Nanobody design against an X8 domain-containing protein

This site on an X8 domain-containing protein from Liliopsida offers little charge to pair with. It consists mostly of a loop that mixes exposed hydrophobic side chains with small polar ones, flanked by helices bearing tyrosines and an arginine. A binder must cover the greasy parts while satisfying the polar groups it buries alongside them. All structures and outcomes here come from a prediction model's assessment of the interface, with nothing measured in a laboratory.

Target sequence: MASHAGRLLLLLALAAALAGRSEGAWCVCRPDLPDATLQRTLDYACGSAADCKPIQRNAACFAPDTVKAHCSYAVNSYYQRSGQNPLACVFSSTAVISSTDPSTNGCKYPATPRIVEH

Starting nanobody: QVQLVESGGGLVQAGDSLRLSCAASGRTSSINAMGWFRQAPGKERERVASINTATGGTDYADSVKGRFTISRDNAKRTLYLQMNTLKPEDTAVYYCAALVGLRDTYWGQGTQVTVSS

Modelled complex:
């Protein structure tokens, strides 16, 4: 029978690996890339796990109405909904992890996983 | 679920090349991203390279850009890391990881890479 200490050490190692991820980190799109490139990333994120309602017309994060701003919101939504998974900011080198909160007046970027309660 | 088995590690001299492999088995159709991580003694685990399996897009740590190449053979469900121009600071246990769905990360057991000067 494996010792309780051995099982506890394994659980602590797994928890430490997850806890070693940077909290308060964001995933944002690179500003130096063409709109066509960033549009593909935006479409992928919104078609997958991102919540893109806030960047639709008349929503809080629609302004500024640029592909770059909408891309950053979308990839960050995806990333935060993954629990900041270390593999979830992988968008063909169009996005990077940032320690700087990209929120602006009127548009708050999520900084924690979004869990829908029922 | 998904099982990951790394191979190809070993002891080499600085300047040599190695190719790591990671065989994925189980329900691999739901893998959304894969990557290589490494952990040297006394250091935190760090991402080395990653690939989005839907788009084929790749990302690399700055310390390995131009020397390492991540690739995937979809037919064999195998992830590769080609490591060229190895340096003593590349010495670490290398882990394969896979993101299943949005939140589930699966890890391999690791393979030791040791680069002597």
């Amino acid at each position: 029978m494996a010792s309780h200490a051995g099982r506890l050490l394994l659980l602590l190692a797994l928890a430490a690996a997850l806890a070693g991820r940077s909290e308060g980190a964001w995933c944002v799109c690179r500003p130096d890339l063409p709109d066509a490139t960033l549009q593909r990333t935006l479409d992928y994120a919104c078609g997958s796990a991102a919540d893109c309602k806030p960047i639709q017309r008349n929503a809080a994060c629609f302004a500024p109405d640029t592909v770059k701003a909408h891309c950053s919101y979308a990839v960050n939504s995806y990333y935060q909904r993954s629990g900041q998974n270390p593999l979830a900011c992988v968008f063909s080198s169009t996005a990077v992890i940032s320690s700087t909160d990209p929120s602006t007046n009127g548009c708050k970027y999520p900084a924690t996983p979004r869990i829908v309660e029922h | 679920q998904v099982q990951l088995v790394e191979s190809g590690g070993g002891l080499v001299q600085a300047g040599d090349s190695l190719r790591l492999s990671c065989a994925a088995s189980g329900r691999t159709s739901s893998i959304n991203a894969m990557g290589w991580f490494r952990q040297a003694p006394g250091k935190e685990r760090e991402r080395v390279a990653s690939i989005n399996t839907a788009t084929g897009g790749t990302d690399y740590a700055d310390s390995v850009k131009g020397r390492f190449t991540i690739s995937r053979d979809n037919a064999k469900r195998t992830l590769y890391l080609q490591m060229n121009t190895l340096k003593p600071e590349d010495t670490a246990v290398y882990y394969c990881a896979a993101l299943v769905g949005l939140r589930d990360t699966y890890w391999g057991q690791g393979t030791q890479v040791t680069v002597s000067s």

Numbering is sequential along each chain, not by an antibody scheme. Initially, the binder's Phe37 and Leu99 cover target Leu87, CDR2 meets target Tyr44, Val90 and Ser93, and CDR3 reaches target Ala49, Arg81, Ser82 and Asn85. All mutations are in the binder, and each mutant is compared with the parent sequence, the best design so far.

1. T58R with A97R reduces predicted binding. Thr58 in CDR2 only grazes target Ser92 and Ser93, and Ala97 in CDR3 grazes target Leu87. The mutant has no reliable pose, perhaps because long cationic side chains find no acidic partner at either spot.

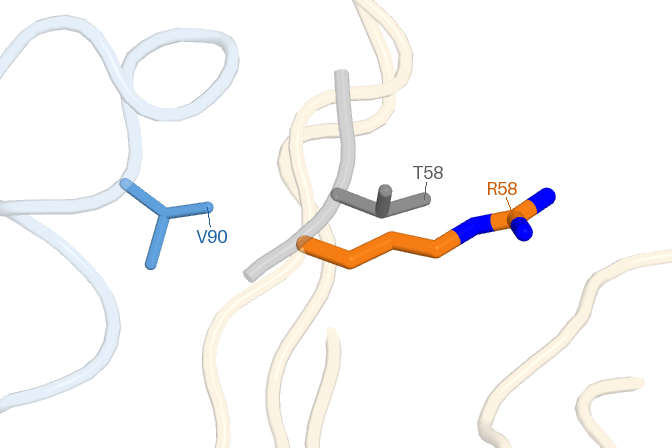
T58R near target Val90, with the old side chain gray, the new one orange and target residues blue. In every panel, a dashed line is a polar contact in that particular model; a bond that most other predictions lack is treated as absent in the text.

2. A97V with R103Y is inferior by the score. In the parent, Arg103 of CDR3 hydrogen-bonds to the backbone of target Arg81 and rests against target Ser82. The model cannot place the mutant confidently, so the loss of that arginine cannot be separated from added bulk near target Leu87.

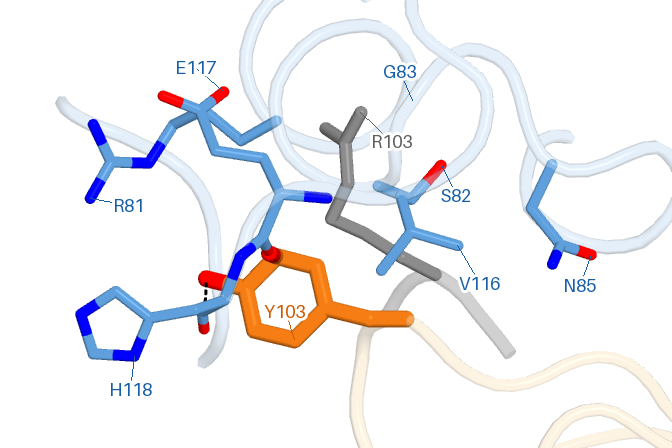
R103Y with target Arg81, Ser82, Gly83 and Asn85.

3. L102R with R103T also reduces predicted binding. Leu102 lies against target Ala49, Arg81 and Ser82, and no dependable pose remains after the change. Moving the positive charge one position along may sacrifice both this packing and the hydrogen bond from Arg103.

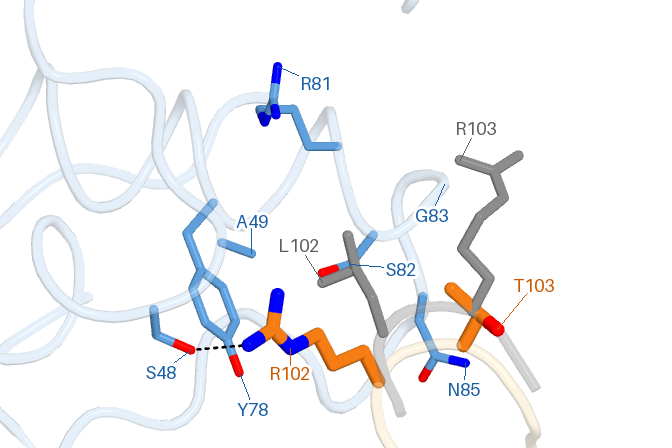
L102R and R103T with target Ala49, Tyr78, Arg81 and Ser82.

4. A33E with L99G is far inferior by the score. Leu99 covers target Asn85 and Leu87, while Ala33 in CDR1 just brushes that leucine. The mutant's placement is uncertain, but removing hydrophobic cover and introducing a carboxylate nearby would both be expected to suit a leucine poorly.

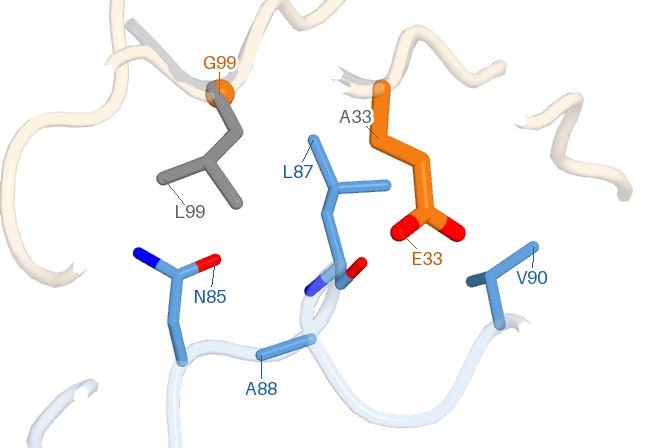
A33E and L99G laid onto the parent's pose, with target Asn85, Leu87 and Ala88.

5. With G35W and T58L, predicted binding falls sharply. Gly35 in CDR1 sits at the fringe of target Leu87, and Thr58 makes only glancing contact. No convincing complex forms; slight contact need not mean there is room for a tryptophan, though either mutation could be responsible.

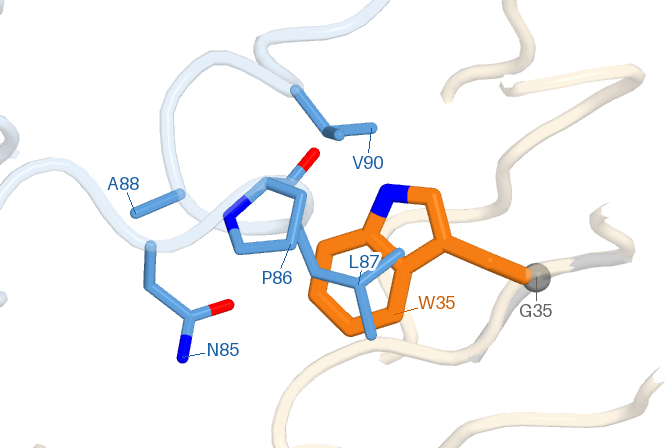
G35W laid onto the parent's pose, with target Pro86, Leu87 and Val90.

6. D59Q greatly improves predicted binding. Asp59 in CDR2 hydrogen-bonds to target Ser93, whereas Gln59 bonds to the backbone of target Cys89 and Ala95 and lies against Val90. The longer amide can donate as well as accept hydrogen bonds, which probably suits this exposed backbone.

Elsewhere, binder Ala33 settles against target Leu87, binder Asn52 meets target Val90, and binder Arg47 forms a salt bridge with target Glu23. Binder Lys65 is no longer close to the like-charged target Arg30, while binder Thr55 leaves target Tyr44. This mutant becomes the parent.

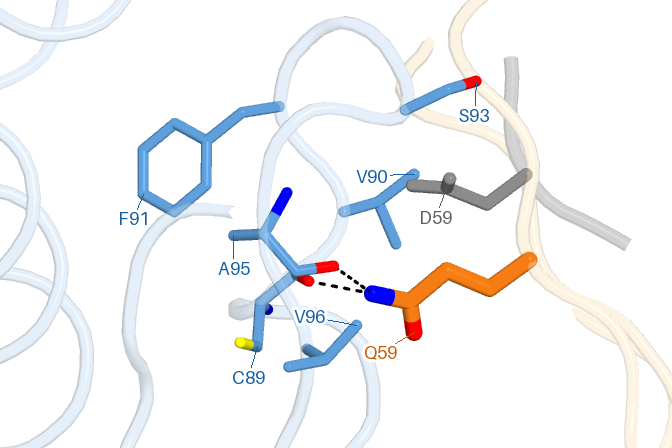
D59Q with target Cys89, Val90, Ser93 and Ala95.

7. G35A with G57F strongly reduces predicted binding. Gly57 in CDR2 skims the target loop from Val90 to Ser93, and Gly35 borders target Leu87. With both glycines replaced, the pose is unreliable, suggesting that at least one provides necessary clearance or backbone freedom.

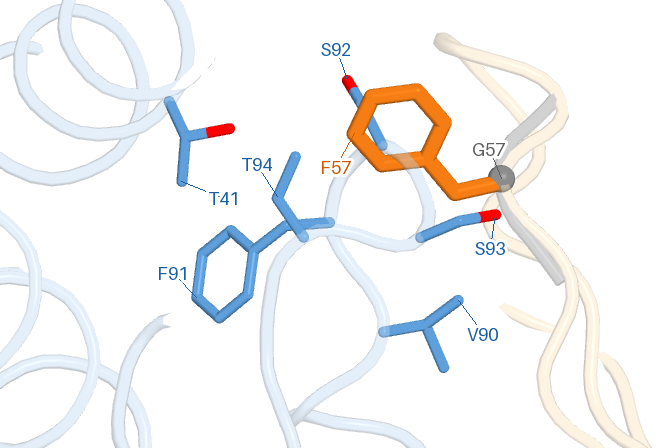
G57F laid onto the parent's pose, with target Val90, Phe91, Ser92 and Ser93.

8. T58S with L102T is much inferior by the score. Ser58 preserves the threonine's backbone hydrogen bond to target Ser93. Thr102, however, reaches only target Ala49, where Leu102 also covers Tyr78, Arg81 and Ser82, and the salt bridge to target Glu23 disappears. The shorter side chain at 102 is the likelier cause, although it is not tested alone.

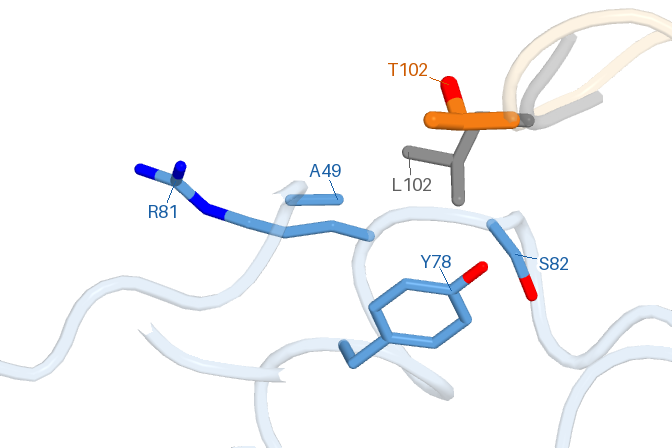
L102T with target Ala49, Tyr78, Arg81 and Ser82.

9. For M34Y with Q59L, predicted binding drops steeply, and the pose is uncertain. Leucine cannot make the side-chain hydrogen bonds that Gln59 offers the backbone of target Cys89 and Ala95. Met34 in CDR1 scarcely meets target Leu87, but tyrosine there might disturb the nanobody's own core.

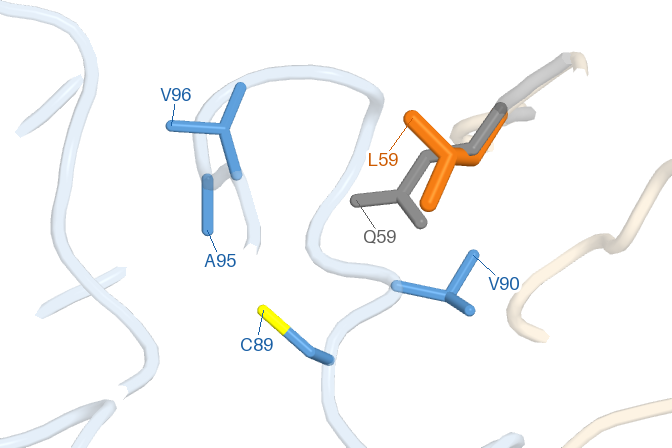
Q59L with target Cys89, Val90 and Ala95.

10. Q59D with L102I greatly reduces predicted binding. Asp59 returns to target Ser93, abandoning the Cys89 and Ala95 backbone, while Ile102 keeps target Ala49 and Arg81 but misses Tyr78 and Ser82. The binder shifts, losing the salt bridge and the contacts between its Thr55 and target Phe91. Undoing D59Q plausibly explains much of this, and isoleucine's different branching may contribute.

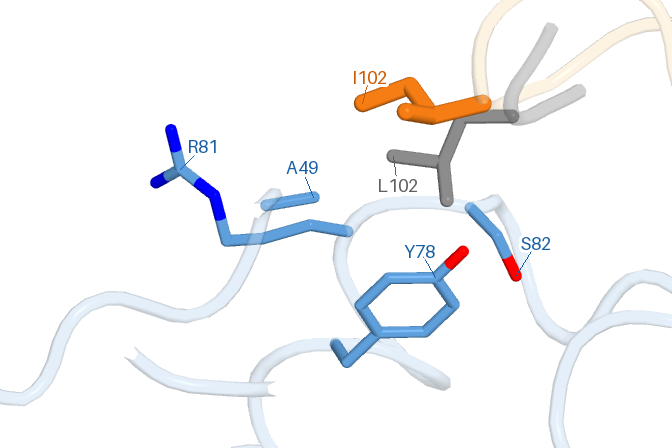
L102I with target Ala49, Tyr78, Arg81 and Ser82.

11. G35L with L102A is far inferior by the score and yields no trustworthy pose. Alanine is probably too short to span target Ala49, Tyr78, Arg81 and Ser82 as Leu102 does. Leucine at 35 may also crowd target Leu87.

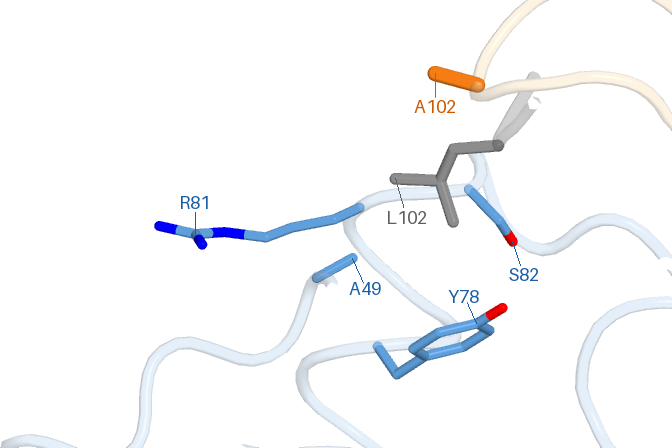
L102A laid onto the parent's pose, with target Ala49, Tyr78, Arg81 and Ser82.

12. S50E with N52S cuts predicted binding severely. Both positions are in CDR2, where Ser50 borders target Leu87 and Val90, and Asn52 rests on that valine. The model settles on no clear pose. A charge beside two hydrophobic residues and reduced cover of the valine are both plausible costs.

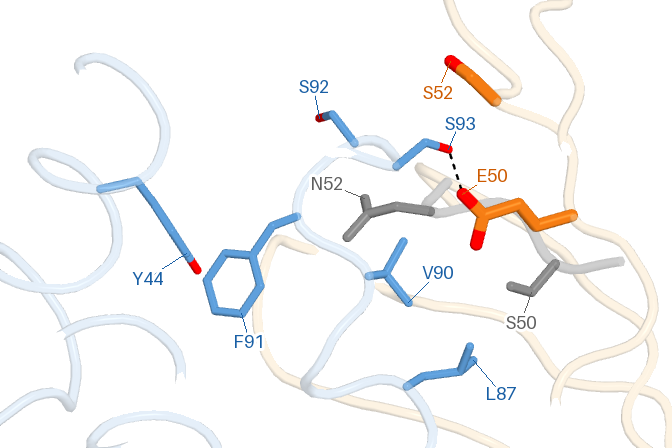
S50E and N52S with target Tyr44, Leu87, Val90 and Phe91.

13. T55W with A98I strongly reduces predicted binding. Thr55 in CDR2 hydrogen-bonds to the backbone of target Phe91 and fits against Phe91 and Ser92; Ala98 in CDR3 hardly reaches target Leu87. Both replacements add bulk, one also removes a hydroxyl, and the resulting placement is unreliable.

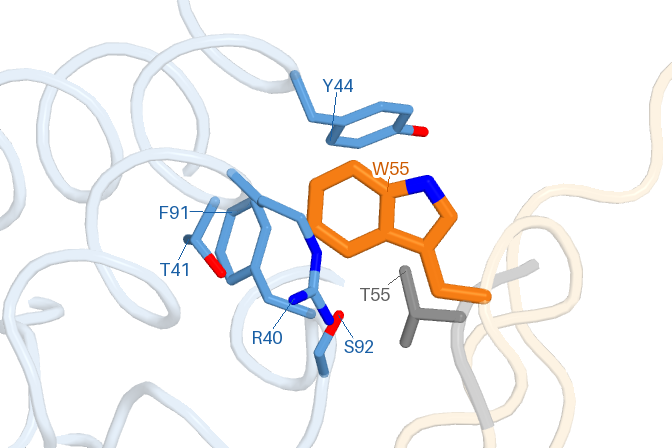
T55W with target Tyr44, Phe91 and Ser92.

14. T55R alone is far inferior by the score. With no other mutation present, the loss of a credible pose traces to position 55. Arginine can donate hydrogen bonds but, like tryptophan, is much larger than threonine, suggesting that the target's Phe91 backbone needs a compact polar partner.

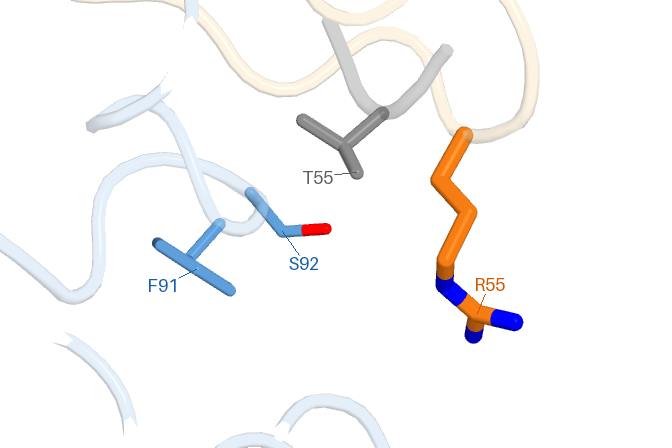
T55R with target Phe91 and Ser92.

15. With N52G and L99Y, predicted binding is greatly reduced. Glycine removes the side chain covering target Val90, while tyrosine puts a rigid ring where Leu99 fits against target Asn85, Leu87 and Ala88. Without a dependable pose, the two effects cannot be told apart.

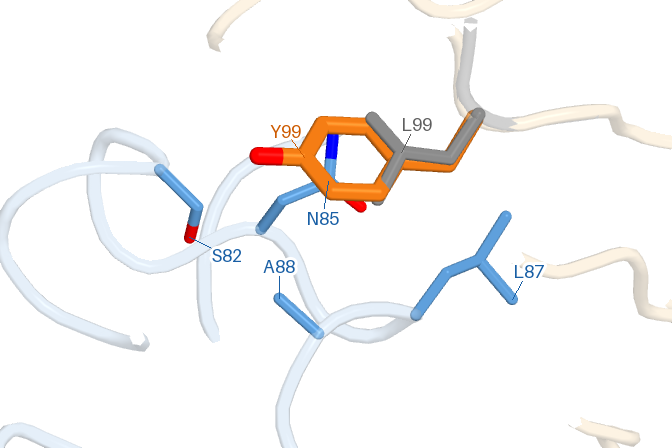
L99Y laid onto the parent's pose, with target Asn85, Leu87 and Ala88.

16. I51T with A54D improves predicted binding. In CDR2, Ala54 has no consistent target contact, but Asp54 hydrogen-bonds to target Tyr44 and lies against it; a carboxylate is a good acceptor for a phenolic hydroxyl. Binder Thr55 regains contact with that tyrosine, while binder Leu102 loses target Arg81. Thr51, like the isoleucine, only brushes target Val90, so the contacts point to Asp54 without isolating it. Both mutations enter the parent sequence.

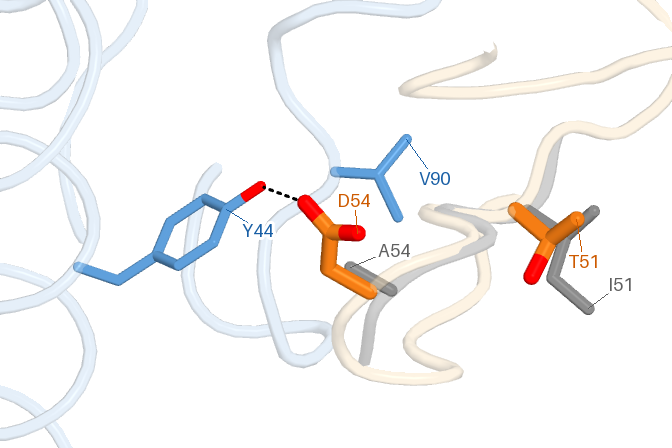
A54D and I51T with target Tyr44 and Val90.

17. G35N with N52G sharply reduces predicted binding and leaves the pose unresolved. Asn52 now covers target Val90 and Phe91, which glycine cannot do with a side chain. Asparagine may also crowd target Leu87, consistent with the other replacements of Gly35, though each comes with a second mutation.

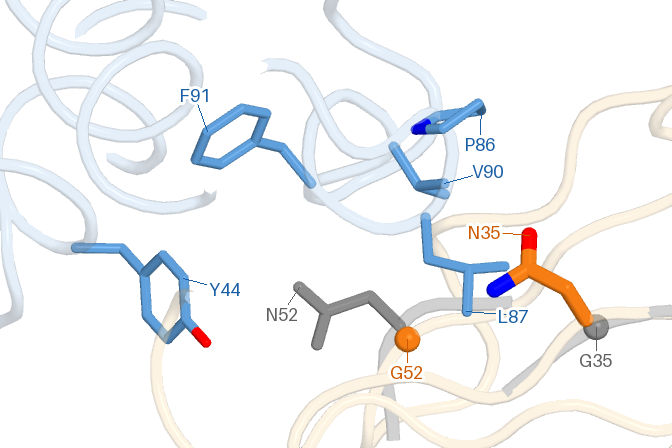
N52G and G35N laid onto the parent's pose, with target Leu87, Val90 and Phe91.

18. L102Y with R103K is superior by the score. Tyr102 keeps the leucine's contacts with target Ala49 and Tyr78 and trades Ser82 for Ser48, so its broad ring may suit this partly polar patch. Arg103 has no steady contact in this parent, and Lys103 only grazes target Arg81, Ser82 and Asn85. Binder Thr55 stops packing against target Phe91 but retains the hydrogen bond. Both mutations are kept, and their contributions remain unseparated.

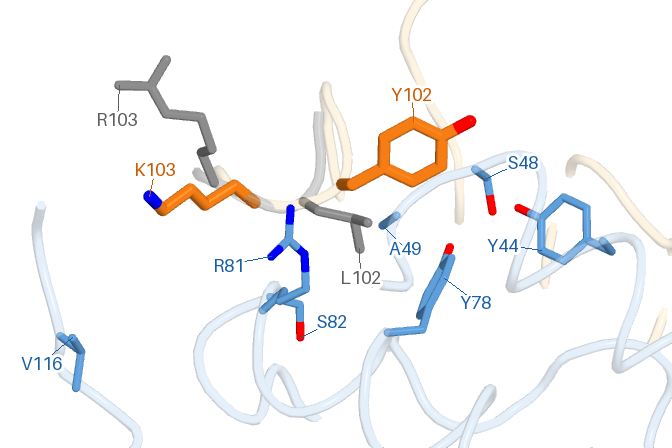
L102Y and R103K with target Ser48, Ala49, Tyr78, Arg81 and Ser82.

The best design carries I51T, A54D, D59Q, L102Y and R103K. Its modelled interface is confident, and its predicted binding is greatly improved over the start.

Final nanobody: QVQLVESGGGLVQAGDSLRLSCAASGRTSSINAMGWFRQAPGKERERVASTNTDTGGTQYADSVKGRFTISRDNAKRTLYLQMNTLKPEDTAVYYCAALVGYKDTYWGQGTQVTVSS

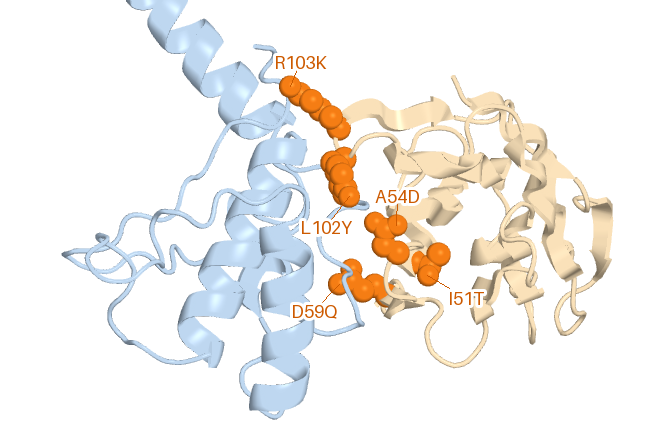
The final complex, with the target pale blue, the binder pale orange and side chains that differ from the start as orange spheres.

The predictions favor a binder that hydrogen-bonds to the target loop's backbone while covering its hydrophobic side chains. The best-isolated preferences are binder Gln59, bonding to target Cys89 and Ala95, and a compact Thr55 at target Phe91. Binder Gly57 and Thr58 add bonds from their own backbone to target Phe91 and Ser93. Binder Ala33, Phe37 and Leu99 provide nonpolar cover for target Leu87, Asn52 covers target Val90 and Phe91, and Thr105 bonds to target Asn85.

At the edges, paired mutations suggest an acceptor such as aspartate at binder position 54 for target Tyr44, and leucine or tyrosine at 102 to reach target Ala49 and Tyr78. The predictions argue against long or bulky side chains at binder position 55 and, less directly, against replacing Gly35 or Gly57, shortening Asn52, using small or beta-branched residues at 102, or placing charge beside target Leu87.